Side-chain edits in a nanobody against an MmcQ/YjbR family protein

The target is a bacterial MmcQ/YjbR family DNA-binding protein: MRTFDNEWTFQVFEDHPSFFTKRMFGGLAVYLFGRQMMLLVEPTKTGRWKWHGVLICTEHAHQPALIEEFPQLAPHDILKKWLYIDSRHKDFELTMERVAEAIARDDQRFGIHPRPRKERVGSRSRRQKP

The starting nanobody, numbered sequentially along its chain, is: QWQLVESGGGLVQAGGSLRLSCTASGRITLFGYAGWYRQTAGNEREWVAFIDSRSKTKYADSVKGRFTISRDNAKNTVYLQMNSLKPEDTAVYYCARLKNRNYETPGKAYWGQGTPVTVSS

This is the structural model for those sequences.
Amino acid sequence: MRTFDNEWTFQVFEDHPSFFTKRMFGGLAVYLFGRQMMLLVEPTKTGRWKWHGVLICTEHAHQPALIEEFPQLAPHDILKKWLYIDSRHKDFELTMERVAEAIARDDQRFGIHPRPRKERVGSRSRRQKP
Amino acid sequence: QWQLVESGGGLVQAGGSLRLSCTASGRITLFGYAGWYRQTAGNEREWVAFIDSRSKTKYADSVKGRFTISRDNAKNTVYLQMNSLKPEDTAVYYCARLKNRNYETPGKAYWGQGTPVTVSS
């Protein structure tokens, strides 16, 4: 069973009944309260990416407030809807402890909800344009 | 600032018991993945026990049934209860906070300073 270097980041909430993880794109997606909260990423053996750190899953509107409170987070260069902190950041561990505590308290600025399957009408769906 | 502080080591006669404690200080509120290791002079550290954040435990064969790892999250402390001690248990005991469940080859971990345990016959 493969383990990830940064599994410690979810230790504070992994006993919660809503907690689970899922492998996703060579990373480890972390869920709590019905939302995807984080994606742990490490370089894959195929070399698809060189990232080593944590993607923080947010809705885009929450990013400015989260960056103000957690200035070590920044929009990811490729996955721009999510925030990112690299494991080599000098404040990586302290930042992730504070972020994990906020996630554990169900801070609504963190996490993304599963997309509804019933979206057929012309309200704000991204798939209706490109 | 983040430190592990071990205590509870000392001299004990064979057949006796000791309880080791490892307390994490700083901003970390839970002790998630932890292990105990031991080392004799001239040898590599040997894994002894592991506990995960759900209190699931693993033990080296040489201590199984005699040693118990546990934790108290309110005190941010991990324990090693050592019973039926033998002279071959003599070592410096180290606790570690682990970053994942690779307890036999922990890689990057946070280590305590070590606490010596001597078991006399």

All structures and binding effects described here are computed predictions, and none is an experimental measurement.

The first candidate carries T29S/R101Y, in CDR1 and CDR3 of the binder. The starting design has no reliable placement on the target, so neither Thr29 nor Arg101 has contacts to report. Predicted affinity is lower, and the starting design remains the baseline. The candidate cannot be placed reliably either, which leaves the decline unexplained.

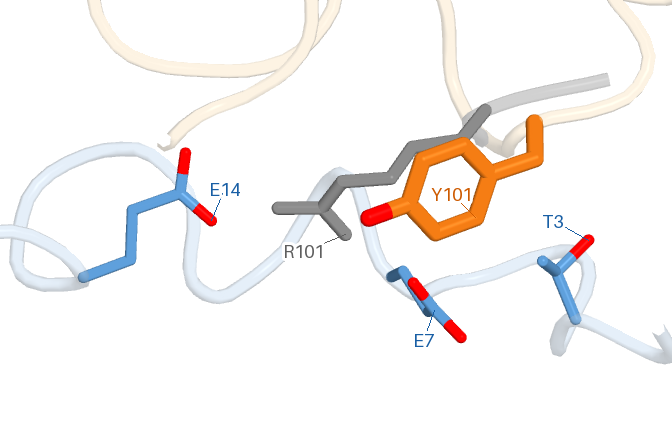
R101Y is shown with target Thr3, Glu7 and Glu14, with the old side chain in gray, the new one in orange and target residues in blue. The close-ups each come from a single predicted structure, whose polar contacts are dashed; the description keeps to bonds found in a majority of the models.

D52R/R101Y pairs the same CDR3 edit with a charge reversal in CDR2, where binder Asp52 likewise has no defined contacts. The modelled interaction gets much stronger, and this candidate becomes the baseline. Arg52 forms a salt bridge with target Glu14 and a backbone hydrogen bond to target Gln11, while Tyr101 only grazes target Met1, Thr3 and Glu7. Replacing a negative charge with a positive one beside a glutamate plausibly turns repulsion into attraction, although the two edits are not tested separately.

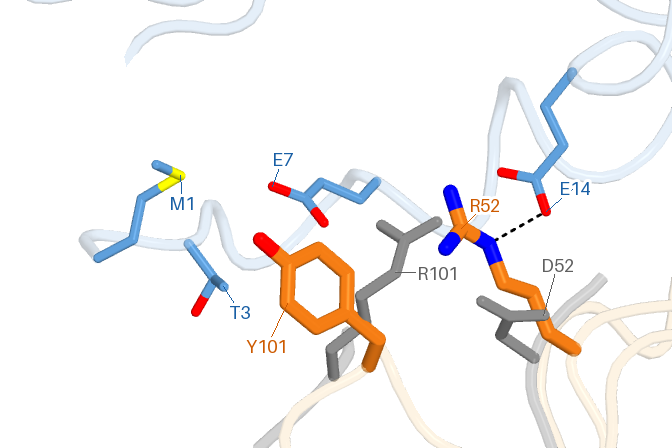
R101Y and D52R are shown with target Met1, Thr3, Glu7 and Glu14.

G32L/Y33N alters adjacent CDR1 residues. Binder Gly32 lightly contacts target Trp8 and Gln11, while Tyr33 lies against target Glu7, Trp8, Gln11 and Glu14 and hydrogen bonds to the last of these. The pair is expected to hurt greatly and is dropped. No dependable binding arrangement remains. Asparagine is probably too small to cover the surface that the aromatic ring spans, and leucine may restrict the loop where glycine leaves it free.

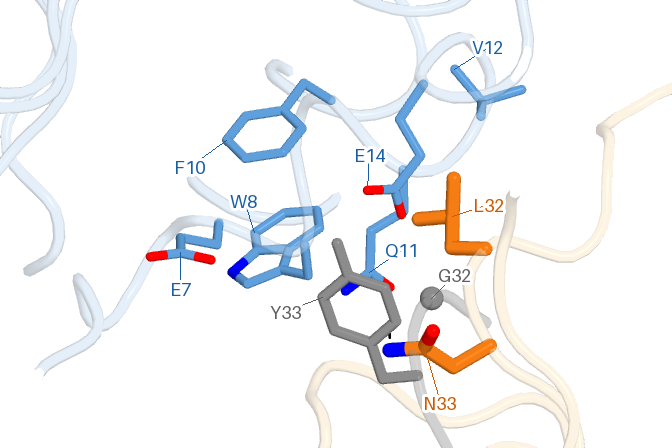
Y33N and G32L are shown with target Glu7, Trp8, Phe10, Gln11, Val12 and Glu14.

T29H/N100I replaces two small polar residues. In CDR1, Thr29 hydrogen bonds to target Glu97 through both backbone and side chain. In CDR3, Asn100 hydrogen bonds to target Thr3 and the Phe4 backbone and rests against Glu7. Predicted affinity is far lower, so the baseline stands. The binder's position becomes uncertain, perhaps because the isoleucine side chain cannot hydrogen bond and the bulkier histidine cannot match the geometry of threonine.

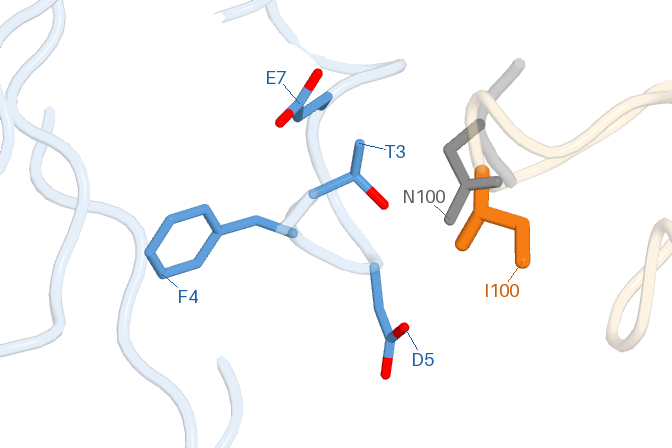
N100I is shown with target Thr3, Phe4, Asp5 and Glu7.

F31H/K99L changes Phe31 in CDR1, which has no lasting target contact, and Lys99 in CDR3, which leans on target Asp5 and Trp8 and forms backbone-to-backbone hydrogen bonds with Glu7 and Trp8. The modelled interaction gets stronger, and both edits join the baseline. His31 sits against target Glu97 and hydrogen bonds to it, while Leu99 keeps the Asp5 contact and the Trp8 backbone bond. Elsewhere, binder Arg52 gains a salt bridge to target Asp15, and binder Thr29 and Ser53 gain backbone bonds to target Glu93 and Gln11, respectively. Binder Arg27 loses its salt bridge to target Asp91, and binder Leu30 leaves target Trp8 and Glu97. A ring that donates a hydrogen bond should suit glutamate better than phenylalanine does, but Leu99 and the wider rearrangement may also contribute.

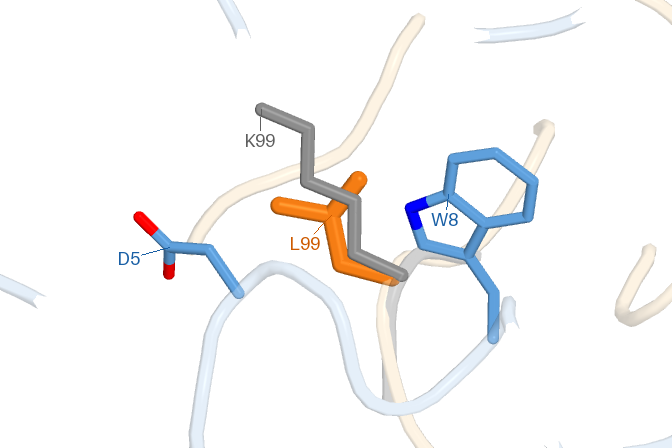
K99L is shown with target Asp5 and Trp8.

R27K/Y33D falls within CDR1. Arg27 brushes target Ser87, Lys90 and Glu93, and Tyr33 covers target Trp8, Gln11 and Glu14. Predicted affinity is much lower, and neither edit is kept. The binder shifts on the target: Asp33 hydrogen bonds to target Gln11, Lys27 comes close to the like charge of target Arg98, and binder Thr29 and His31 trade bonds to target Glu93 and Glu97 for bonds to Glu101. Likely costs are the lost ring, an added negative charge near an acidic surface, and repulsion at Lys27.

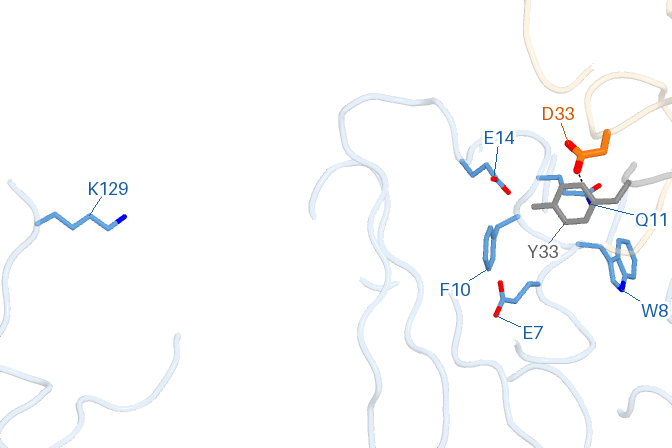
Y33D is shown with target Glu7, Trp8, Phe10, Gln11, Glu14 and Lys129.

In G32L/K108H, the binder residues replaced are Gly32, which just reaches target Gln11, and Lys108 in CDR3, which forms a salt bridge with target Asp5. The modelled interaction gets much weaker, leaving the baseline unchanged. Leu32 settles against target Trp8 and Gln11, but His108 has no persistent contact, and binder Tyr33 no longer lies against target Glu14. Histidine is shorter than lysine and mostly neutral, so the lost salt bridge may matter, as may crowding of Tyr33 by the leucine.

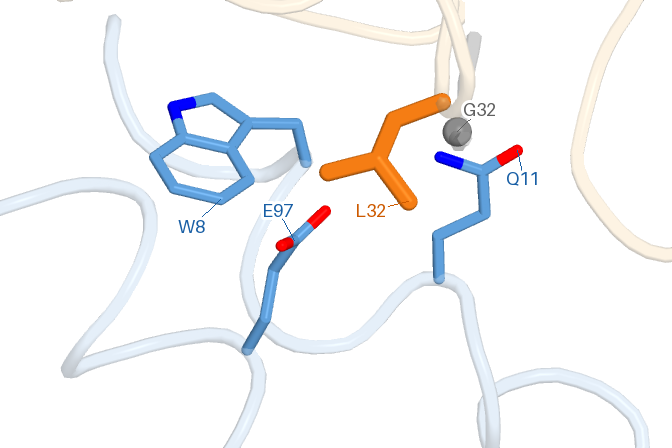
G32L is shown with target Trp8, Gln11 and Glu97.

I28V/R52N shortens Ile28 in CDR1, which rests on target Glu93, and neutralizes Arg52, which pairs with target Glu14 and Asp15. These edits are expected to hurt severely and are set aside. The candidate has no well-defined position on the target. Asparagine cannot form the salt bridges of arginine, which is a plausible cause, though the smaller valine may add to the loss.

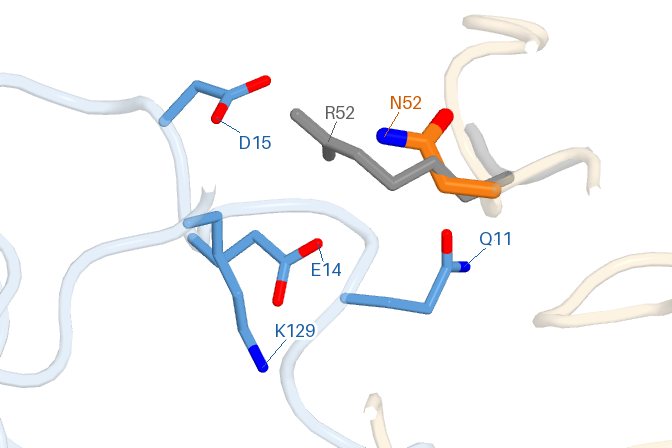
R52N is laid onto the baseline pose, with target Gln11, Glu14, Asp15 and Lys129.

I28H/K58W puts rings in place of Ile28, the neighbor of target Glu93, and Lys58, a CDR2 residue with no regular target contact. Predicted affinity is far lower, and the baseline is retained. The complex is too uncertain for new contacts to be assigned. Position 28 may need the shape of isoleucine, which would also fit the valine result, but a bulky tryptophan could disturb CDR2 independently.

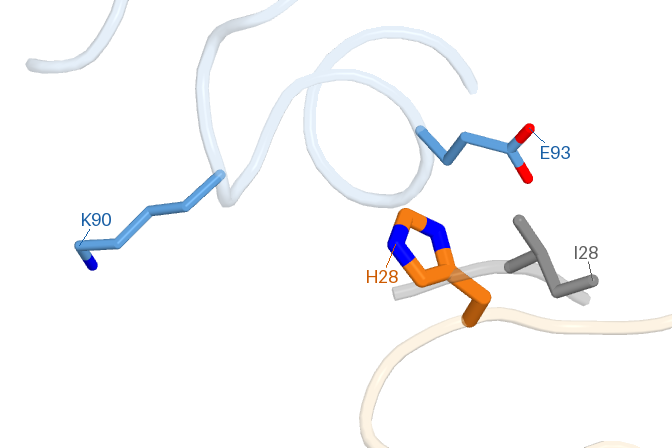
I28H is laid onto the baseline pose, with target Lys90 and Glu93.

G32L/K58R enlarges binder Gly32, next to target Gln11, and preserves the charge of the noncontacting Lys58. The modelled interaction is much weaker, and the candidate is discarded. It adopts no reliable orientation. Leu32 has now accompanied a large loss with three different partner edits, including this conservative one. That suggests the loop needs the small size or backbone freedom of glycine, although G32L is never tested alone.

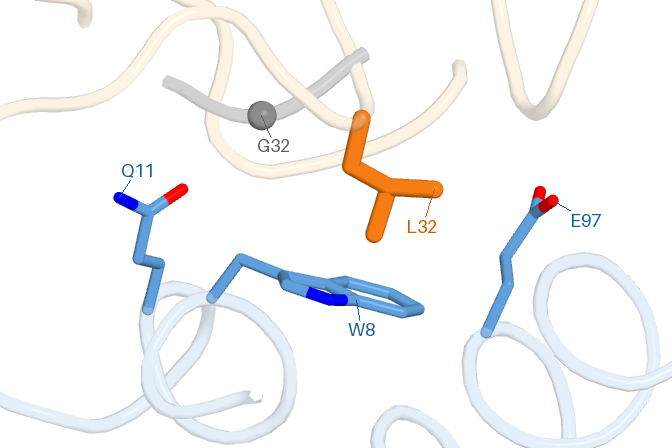
G32L is drawn alongside target Trp8, Gln11 and Glu97.

R52H/K108R edits two salt-bridging binder residues, Arg52 at target Glu14 and Asp15 and Lys108 at target Asp5. The combination is expected to hurt greatly and is not carried forward. Arg108 keeps the Asp5 salt bridge, whereas His52 only touches target Gln11 and hydrogen bonds to Glu14. Binder Arg54 picks up a salt bridge to target Asp15, and binder Tyr33 gains a backbone bond to target Gln11 but loses its packing with Glu14. These replacements apparently do not make up for a long, charged side chain at position 52, though a cost from Arg108 cannot be excluded.

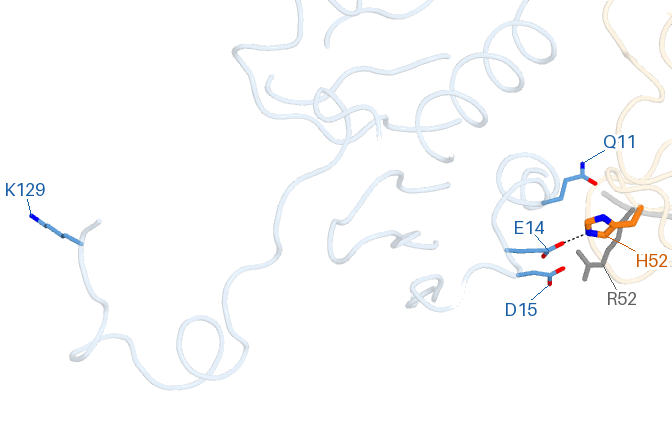
R52H is shown with target Gln11, Glu14, Asp15 and Lys129.

S53V/K108E changes Ser53 in CDR2, which hydrogen bonds to both the backbone and side chain of target Gln11, and Lys108, the partner of target Asp5. Predicted affinity is much lower, so the baseline holds. The binder no longer has a dependable placement. Either edit could be responsible, since valine lacks the serine hydroxyl and glutamate would face an aspartate of like charge.

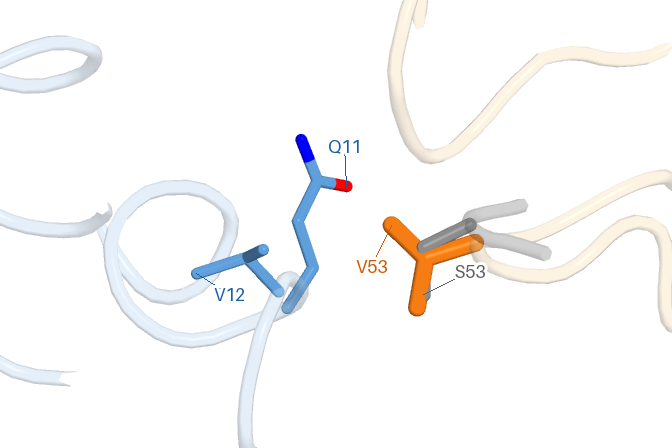
S53V is shown with target Gln11 and Val12.

T29S/T105D replaces two binder threonines. Thr29 hydrogen bonds to target Glu93 and Glu97 and lies against Leu94, while Thr105 in CDR3 makes no sustained contact. The modelled interaction gets far weaker, and both edits are dropped. Ser29 only skims target Glu97, and Asp105 finds no partner. Binder His31 loses its hold on Glu97, binder Ser53 exchanges its backbone bond to target Gln11 for a bond to Asp15, and binder Tyr33 gains a backbone bond to Gln11. The threonine methyl group may help seat CDR1 on this helix, and the added negative charge may also be unfavorable near an acidic site.

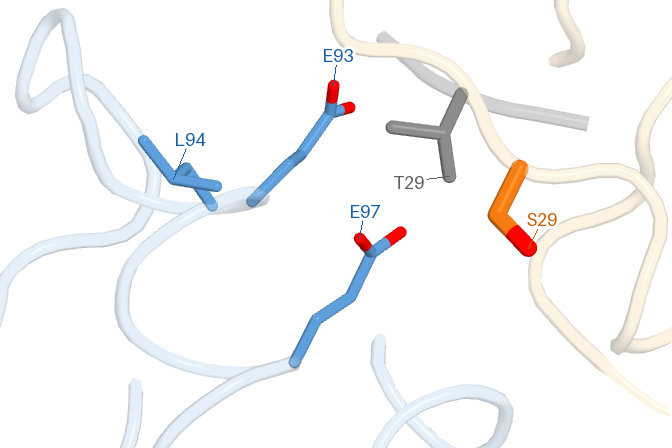
T29S is shown with target Glu93, Leu94 and Glu97.

H31F/R52D restores two starting residues in place of binder His31, bonded to target Glu97, and binder Arg52, paired with target Glu14 and Asp15. The reversal is expected to hurt severely, and the baseline stays. As with the starting design, no reliable complex emerges, so binder Leu99 and Tyr101 are not enough to establish one. Because an earlier baseline has a defined interface with Phe31, the acidic residue at position 52 is the likelier main cause.

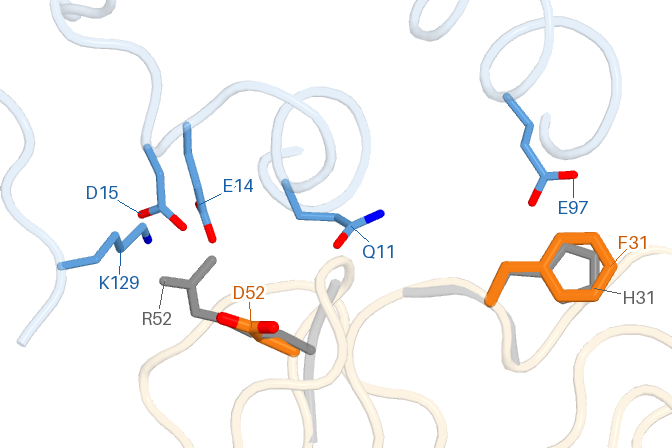
H31F and R52D are laid onto the baseline pose, with target Gln11, Glu14, Asp15, Glu97 and Lys129.

H31N/K56M changes binder His31, at target Glu97, and Lys56 in CDR2, which forms a salt bridge with target Asp15. Predicted affinity is far lower, and the edits are not kept. The binding geometry is left unresolved. Methionine removes the positive charge, and asparagine, though able to donate a hydrogen bond, may lack the reach and surface of the histidine ring. The two effects cannot be separated.

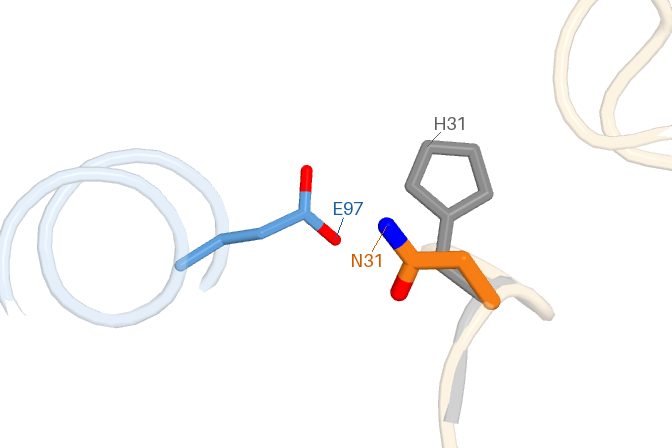
H31N is laid onto the baseline pose, with target Glu97.

The best design overall carries F31H/D52R/K99L/R101Y. Its predicted affinity is far higher than that of the starting design, and its interface is modelled with moderate confidence. Its sequence is: QWQLVESGGGLVQAGGSLRLSCTASGRITLHGYAGWYRQTAGNEREWVAFIRSRSKTKYADSVKGRFTISRDNAKNTVYLQMNSLKPEDTAVYYCARLLNYNYETPGKAYWGQGTPVTVSS

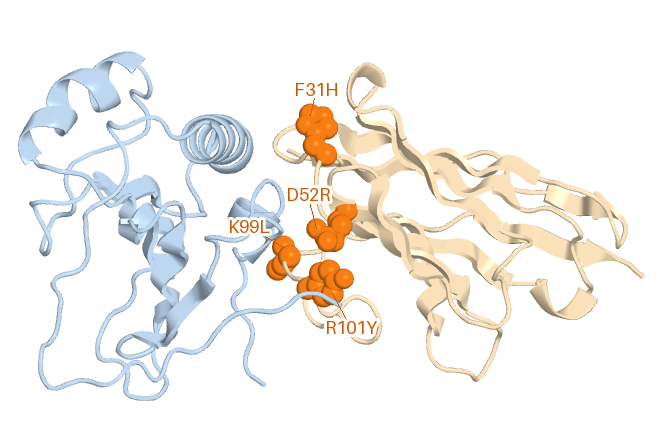
The whole final complex is shown with the target in pale blue, the binder in pale orange and the side chains that differ from the start as orange spheres.

The predictions favor a binder that meets this acidic site with long, positively charged side chains. Binder Arg52 pairs with target Glu14 and Asp15, Lys56 with target Asp15, Lys108 with target Asp5, and the unedited Arg97 with target Glu93. Hydrogen-bonding side chains complete the polar interface: binder Thr29 and His31 at target Glu97, Ser53 at target Gln11, and Asn100 at target Thr3 and Phe4. For packing, the models favor an aromatic Tyr33 across target Trp8, Gln11 and Glu14, with glycine before it, along with Ile28 against target Glu93. Binder Leu99 holds target Trp8 through its backbone and appears not to need a charge.

The predictions disfavor acidic residues at binder positions 33, 52 and 108, loss of positive charge at 52, 56 or 108, leucine at 32, and nonpolar replacements at 53 or 100. Even conservative edits at 28 and 29 accompany large predicted losses. Since every candidate carries two edits, these preferences for individual positions remain inferences.